The target was a DUF4390 domain-containing protein.

Target sequence: MRIRMVHLCLFFMVAVPGFAWAKDAQIKKIAVEITEEEIVVSFELENGFKRSITRDIQDGIEQDFYFYVVLNQKHRHWFYEEVAEKTIRYSVKYDTLKTGYTVRRFEGQDKVERVFDSQDAMRAFISQGQTIHLGPISLLKPDHRYQVWVKAQMKASHIPRDLERFLFFIPFLELDTPWAKSDSLYAPR

Starting minibinder sequence: SEVERMGEEFFERFAEDMREIRRRGYSLDYLRYFHRLFVRFLRLQGVPEGLIRRFAREFEEVLRELQ

A model of the two together, with the target as the first chain:
């Protein structure tokens, strides 16, 4: 029995021909609104809830959904400079006693908790209609180009960092979307 | 099959890791939680459900050892 750590990793990646649903998860419909005072971003997560993830949530595996939102200033020759960033975290668990989904949303110091009795409502709350305040308009220099980049990451909650080396399989449970990019925009004068 | 052999090796390592986590003072509830995550991993790897259920029975024996 000599197929150990190294062979398991290599064979593992080959023997399971991709997590096909995983490459379909994407951030879509990034819209940037620049008001007189604020930069507001909205977006949607497409295909973030395959049957397997929904089943795991129902089986009591608490899941975190992270949304990373970055405001970049575009310079010449493909160079981008990060101007601002914001991270939104959702925590989802199924409560068997209440027969419902408890979802907590964290944005900086703000915390909102909702309870949903349907999967569709829970999924919509996390996947659709994402709206965040990215920052004040003073972040933007007039007549400069900007672009918002967004990605999502899905992973299991409550993993102590000192145990990560004993939990060899946890990285395989994480899912990242590609970075999605908004249309380029000019700062208003 | 190769998937079944891989599953056996994964479970062997998982069980050893749970013993070490227990020795570090973590509760049996943590070990049960990690086992649920491990089951999700096995499903993603295509391990047959019958084998996963056998591993669950074997893991209960490990938990009894660790009480």
């Amino acid at each position: 029995m000599r197929i150990r750590m190294v062979h398991l990793c290599l064979f593992f990646m080959v023997a399971v021909p991709g997590f096909a649903w995983a490459k379909d998860a994407q951030i879509k419909k990034i819209a940037v609104e620049i008001t007189e005072e604020e930069i507001v971003v909205s977006f949607e997560l497409e295909n973030g809830f395959k049957r397997s993830i929904t089943r795991d949530i129902q089986d009591g595996i608490e899941q975190d959904f992270y949304f990373y939102v970055v405001l970049n200033q575009k310079h010449r020759h493909w160079f981008y400079e990060e101007v601002a960033e914001k991270t939104i975290r959702y925590s989802v668990k199924y409560d068997t006693l209440k027969t419902g989904y408890t979802v907590r949303r964290f944005e900086g110091q703000d915390k909102v908790e909702r309870v949903f009795d349907s999967q569709d409502a829970m999924r919509a709350f996390i996947s659709q209609g994402q709206t965040i305040h990215l920052g004040p308009i003073s972040l933007l220099k007039p007549d400069h180009r900007y672009q918002v980049w967004v990605k999502a990451q899905m992973k299991a909650s409550h993993i102590p960092r000192d145990l990560e080396r004993f939990l060899f399989f946890i990285p395989f449970l994480e899912l990242d979307t590609p970075w999605a990019k908004s249309d380029s925009l000019y700062a208003p004068r | 099959s190769e998937v079944e052999r891989m599953g056996e090796e994964f479970f062997e390592r998982f069980a050893e890791d749970m013993r070490e986590i227990r020795r570090r003072g973590y509760s049996l509830d943590y070990l049960r939680y990690f086992h649920r995550l491990f089951v999700r991993f096995l499903r993603l790897q295509g391990v047959p459900e019958g084998l996963i259920r056998r591993f669950a029975r074997e893991f209960e024996e490990v938990l009894r050892e660790l009480q």

Every structure and effect described here comes from computational prediction rather than measurement.

In the first round, the binder substitutions Arg13→His + Met18→Phe decreased predicted affinity. Both sat in helix 1, where Arg13 had rested against the target's Phe168 and Met18 had only grazed the target. Neither replacement made a lasting contact, and the binder's Phe41 also let go of Phe168. Reduced packing around that ring may have outweighed a new salt bridge from binder Arg24 to target Asp162. The starting design remained the running best.

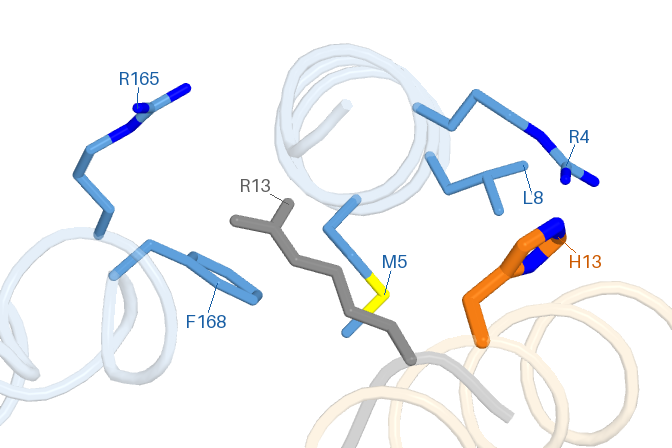
Arg13→His, with the old side chain in gray, the new one in orange, and target residues including Arg165 and Phe168 in blue. Dashes in these pictures mark polar contacts in a single prediction; the text counts only contacts that most of the models share.

Round two tried Phe10→Glu + Phe38→Gly, and the design ranked lower. Phe10, in helix 1, had packed against target Phe168, and Phe38, in helix 2, against target Phe169. Glutamate found no stable partner, glycine hardly reached Phe169, and the binder shifted on the target. Removing two aromatic rings probably cost hydrophobic packing, and glycine can also loosen a helix, but the two effects could not be separated.

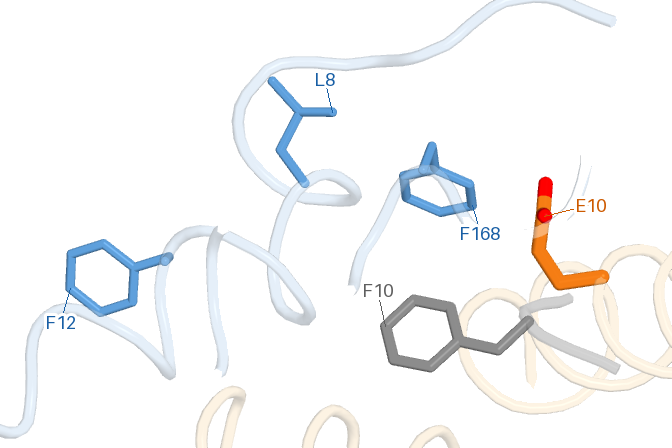
Phe10→Glu, shown with target Leu8, Phe12 and Phe168.

With Glu2→Ile, in round three, predicted affinity was essentially unchanged. This position lay at the beginning of helix 1, and neither the acidic side chain nor the hydrophobic one engaged the target consistently.

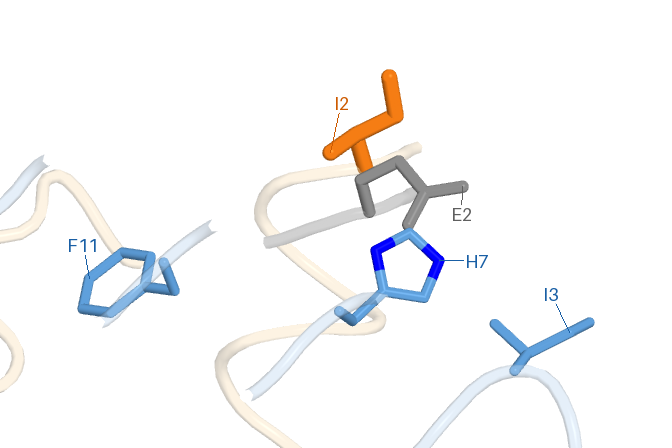
Glu2→Ile, shown with target Ile3, His7 and Phe11.

Round four brought Gln45→Val, which ranked about level with the running best. The glutamine, in helix 2, had no regular partner. Valine packed against target Phe12, as did binder Val3, while binder Phe10 reached target Met5 and Cys9. So additional contacts, here with the target's greasy N-terminal stretch, did not necessarily make a better design, and the substitution was not kept.

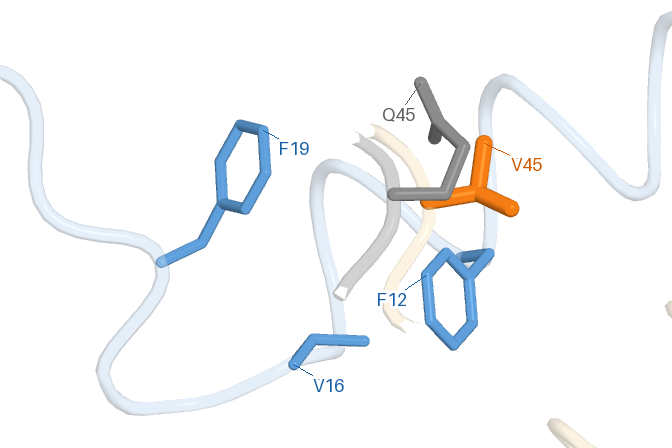
Gln45→Val, with the target's Phe12, Val16 and Phe19.

Phe34→Trp, in round five, was predicted to diminish binding. From helix 2, the phenylalanine had fitted against the target's Pro160, Leu163 and Leu167. Tryptophan held on to Leu167 and reached target Ile170 but gave up the other two, and binder Tyr26 lost its own packing against Pro160. The larger ring was plausibly the wrong shape for this hydrophobic patch.

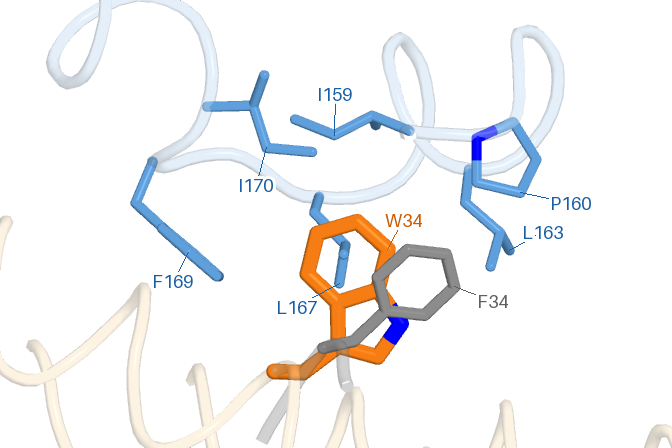
Phe34→Trp, with target residues including Pro160, Leu163, Leu167 and Ile170.

Round six paired Arg24→Met + Phe41→Val, and predicted affinity decreased. In helix 1, methionine removed a positive charge near target Arg165 and traded contact with target Phe166 for Leu163. In helix 2, Phe41 had met the target's Phe168, Phe169 and Phe172; valine lost the first of these and picked up Leu173. A small, branched side chain may be a poor substitute for a ring in that aromatic cluster, although either substitution could have been responsible.

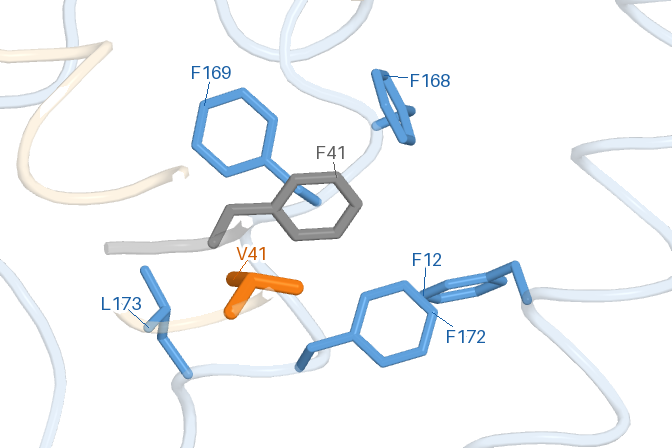
Phe41→Val, with target residues including Phe168, Phe169, Phe172 and Leu173.

Next came Met6→Arg, which made no appreciable difference to the ranking. Neither residue at this helix 1 position stayed in touch with the target, which probably explains why the added charge was tolerated.

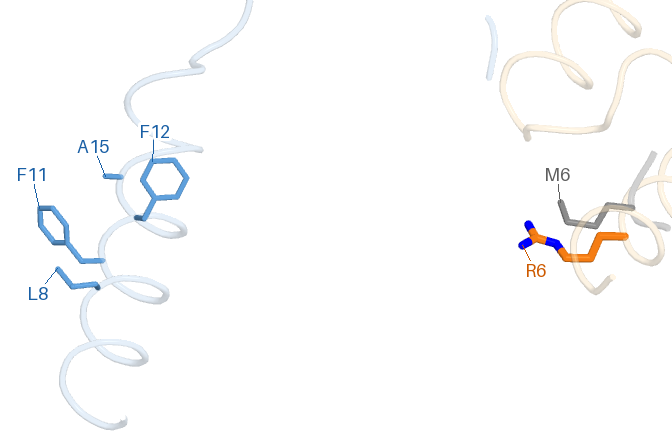
Met6→Arg, shown with target Leu8, Phe11, Phe12 and Ala15.

In round eight, Leu37→Glu ranked lower. From the middle of helix 2, leucine had contacted the target's Ile61, Ala156, Ile170 and Leu173. Glutamate retained only Ala156, and fresh contacts from binder Tyr33 and Phe34 to target Ile159 did not compensate. The likely reason is that a carboxylate is costly to pull out of water, and these nonpolar side chains offered it nothing in return.

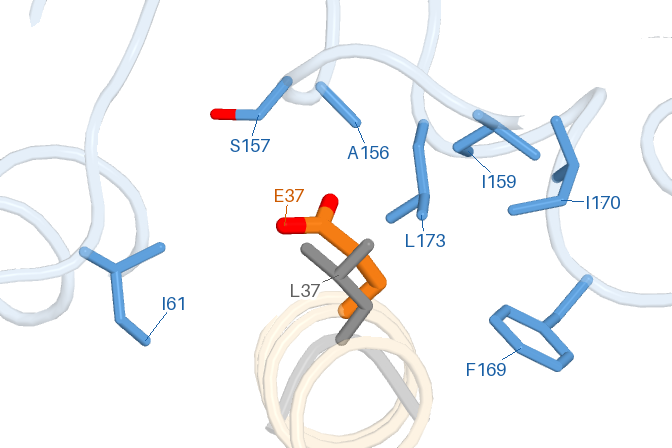
Leu37→Glu, with target residues including Ile61, Ala156, Ile170 and Leu173.

Asp17→Met, in round nine, left predicted binding about where it was. The aspartate in helix 1 had leaned on target Phe166, and methionine extended that contact to Leu167 and Phe168. The chemistry looked well matched, so the contacts did not explain the lack of benefit.

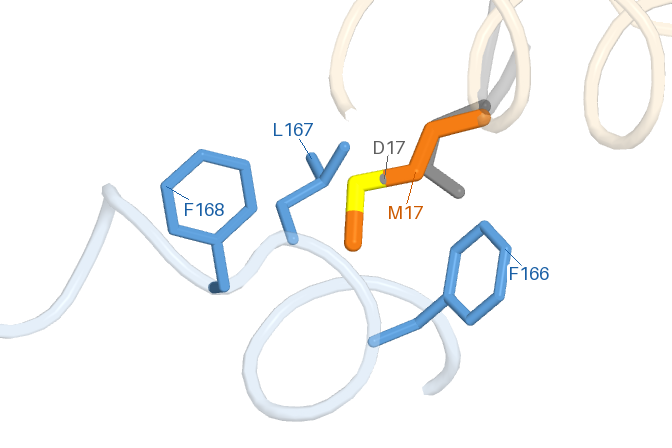
Asp17→Met, with the target's Phe166, Leu167 and Phe168.

Round ten combined Glu9→Phe + Ile21→Tyr, a pair predicted to diminish binding. Both lay in helix 1, but position 9 had no consistent target contact before or after. Ile21 had nestled against target Leu163, Phe166 and Leu167. Tyrosine lost Phe166, and so did the binder's Asp17 and Glu20. That suggests the bulkier ring disturbed the fit against this target loop, though it was not tested alone.

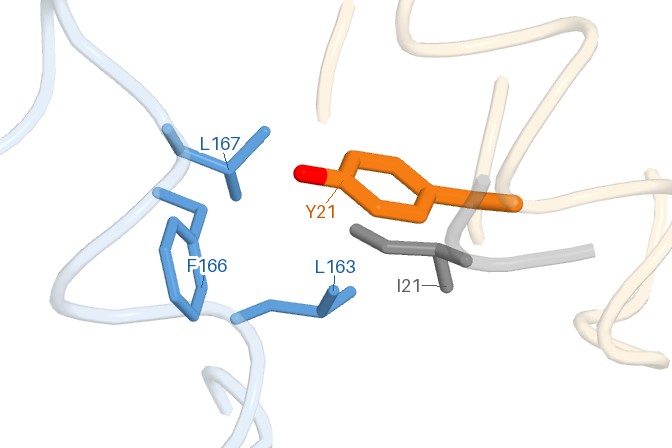
Ile21→Tyr, shown with target Leu163, Phe166 and Leu167.

With Phe14→Leu + Phe34→Tyr, in round eleven, predicted affinity decreased sharply. Phe14, in helix 1, had packed against target Phe169, and Phe34 against target Pro160, Leu163 and Leu167. The altered binder could not be placed reliably, so there were no new contacts to interpret. Losing one ring, adding a polar hydroxyl to another in a nonpolar setting, or both might have done the damage.

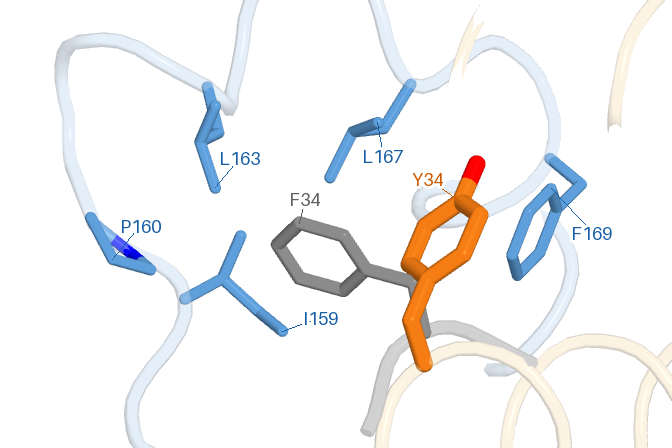
Phe34→Tyr, with target residues including Pro160, Leu163 and Leu167.

Round twelve, Leu44→Ile + Glu49→Asp, ranked much the same as the running best. Either side chain at position 44, in helix 2, merely brushed target Phe172 and Leu173. In helix 3, shortening Glu49 removed only a marginal contact with target Arg55. These conservative substitutions apparently had little to disturb.

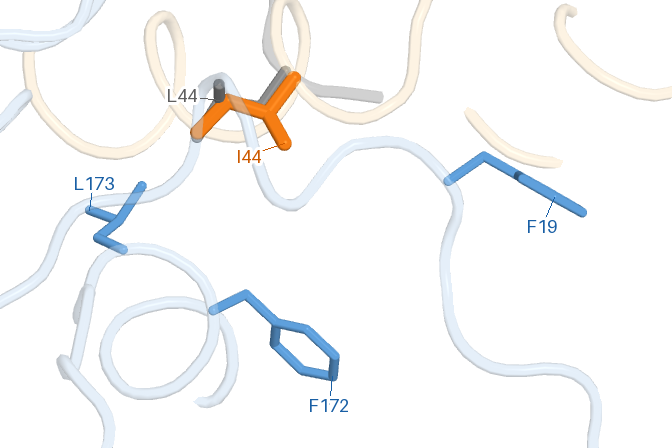
Leu44→Ile, with the target's Phe19, Phe172 and Leu173.

In round thirteen, Phe38→Leu decreased predicted affinity. Leucine still touched target Phe169, but the binder's Arg13 and Phe41 both lost target Phe168, and new contacts with the target's N-terminal stretch did not make up for it. The ring at position 38 may have supported the surrounding aromatic packing, which would also fit the earlier result with glycine there.

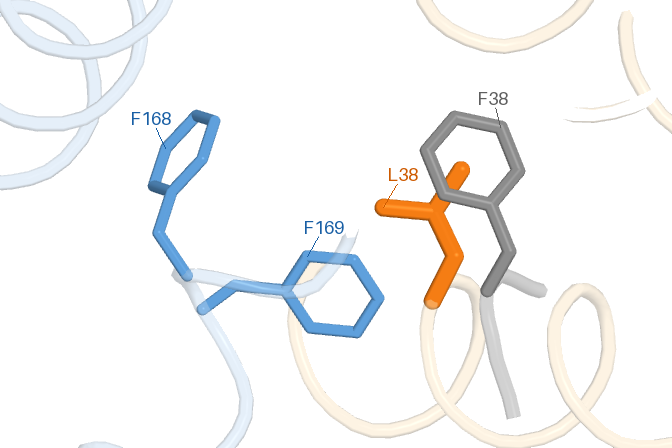
Phe38→Leu, shown with target Phe168 and Phe169.

Round fourteen introduced Glu9→Asn + Arg40→Ala, which was predicted to boost binding. Position 9 again had no lasting partner. In helix 2, Arg40 had formed a salt bridge with target Asp56 and packed against target Leu173, whereas alanine only skimmed them. Meanwhile, binder Glu49 gained a salt bridge with target Arg55. Perhaps removing a long side chain let this edge of the interface settle better, but neither substitution could be credited alone. Both were carried forward in the new running best.

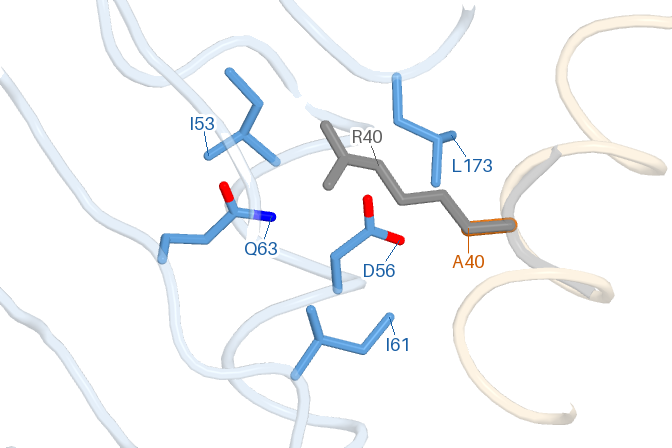
Arg40→Ala, with target residues including Asp56, Ile61 and Leu173.

On that background, Arg24→Tyr + Tyr33→Leu ranked far lower. Tyr24 preserved the packing against target Phe166 and hydrogen-bonded to target Arg165, although binder Ile21 lost target Leu167. In helix 2, Tyr33 had lain against target Ile61 and hydrogen-bonded to the backbone of target Glu62 and Ser157. Leucine, shorter and without a hydroxyl, did none of this. Losing that link between two target loops seemed the likelier cause, though the pairing left it unproven.

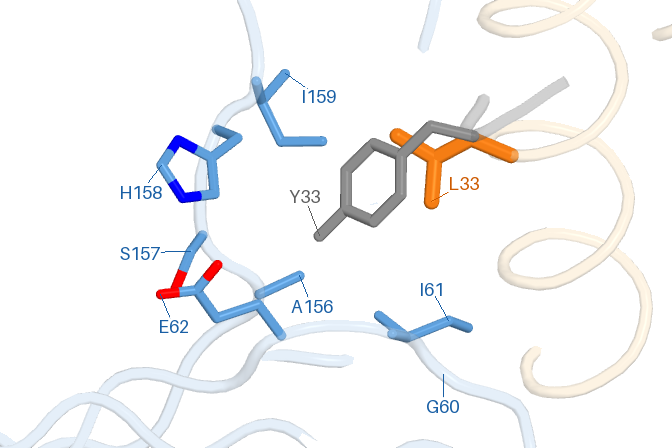
Tyr33→Leu, with target residues including Ile61, Glu62 and Ser157.

After Phe10→Gln, in round sixteen, predicted affinity held roughly steady. Glutamine still packed against target Phe168, suggesting that this position did not require an aromatic ring. Binder Tyr33 lost its packing against target Ile61 at no evident cost, and the running best kept Phe10.

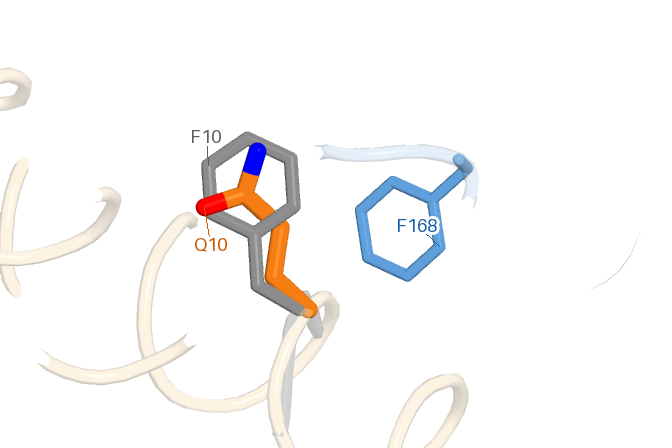
Phe10→Gln, with the old binder laid onto the new pose and target Phe168 drawn.

Round seventeen tried Arg36→Asn, and the ranking scarcely moved. Both side chains reached from helix 2 to target Ile61, so arginine's length and charge appeared dispensable. Binder Tyr30 gained a hydrogen bond to the backbone of target His158 without clear benefit, and the substitution was not retained.

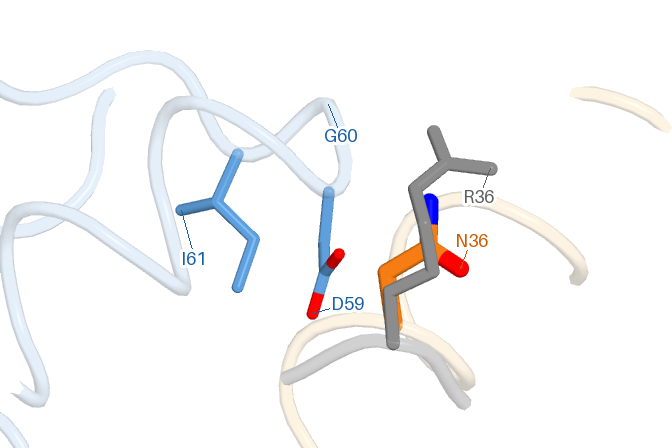
Arg36→Asn, with the target's Asp59, Gly60 and Ile61.

With Leu37→Met, in round eighteen, predicted affinity increased. In the running best, leucine had touched target Ile61, Ile170 and Leu173. Methionine kept these and added target Ala156, Ile159 and Phe169. Elsewhere, binder Phe38 reached target Phe168 and binder Tyr30 hydrogen-bonded to the backbone of target His158, while binder Phe34 lost target Pro160. A longer, flexible, nonpolar chain probably filled the hollow that had been so unsuited to glutamate. This substitution was kept.

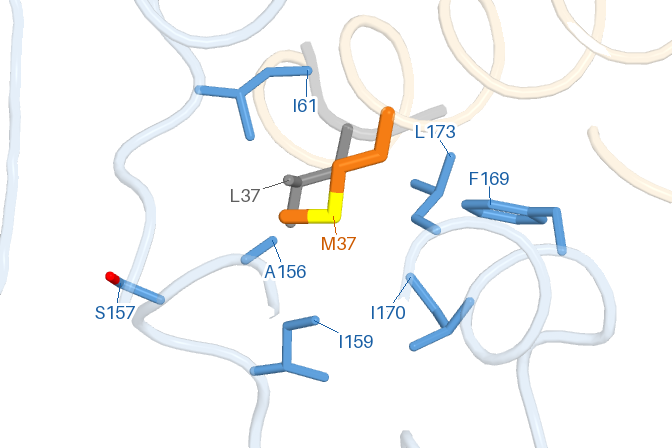
Leu37→Met, with target residues including Ile61, Ala156, Ile159, Phe169, Ile170 and Leu173.

The best design overall therefore carried Glu9→Asn + Leu37→Met + Arg40→Ala. It ranked far higher than the start, and its interface was predicted with confidence.

Final sequence: SEVERMGENFFERFAEDMREIRRRGYSLDYLRYFHRMFVAFLRLQGVPEGLIRRFAREFEEVLRELQ

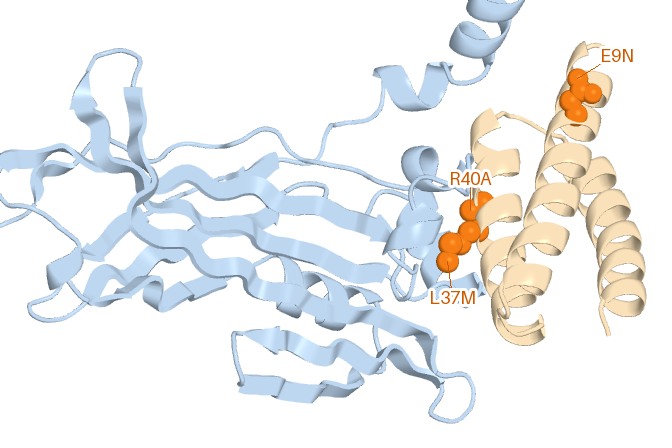
The whole final complex, with the target in pale blue, the binder in pale orange, and the side chains from Glu9→Asn + Leu37→Met + Arg40→Ala as orange spheres.

So what did this target want from a binder? The predictions favored a closely fitted hydrophobic face on helices 1 and 2. At binder position 37, that meant a flexible nonpolar side chain, with methionine ahead of leucine. They favored phenylalanine at 34, against target Leu163 and Leu167, and at 38, against target Phe168 and Phe169. Paired substitutions gave less direct support for keeping binder Phe14 and Phe41 at that aromatic cluster, Ile21 against target Phe166, and Tyr33 hydrogen-bonded to the target's backbone. Alanine at 40 was favored alongside asparagine at 9, even at the price of a salt bridge.

Binder positions 2, 6, 10, 17, 36, 44, 45 and 49 each tolerated a substitution without predicted gain, even when contacts were added. What the predictions argued against was a negative charge at 37, a larger ring at 34, a smaller side chain at 38 and, more tentatively, extra bulk at 21 or loss of the aromatic residues at 14, 33 and 41.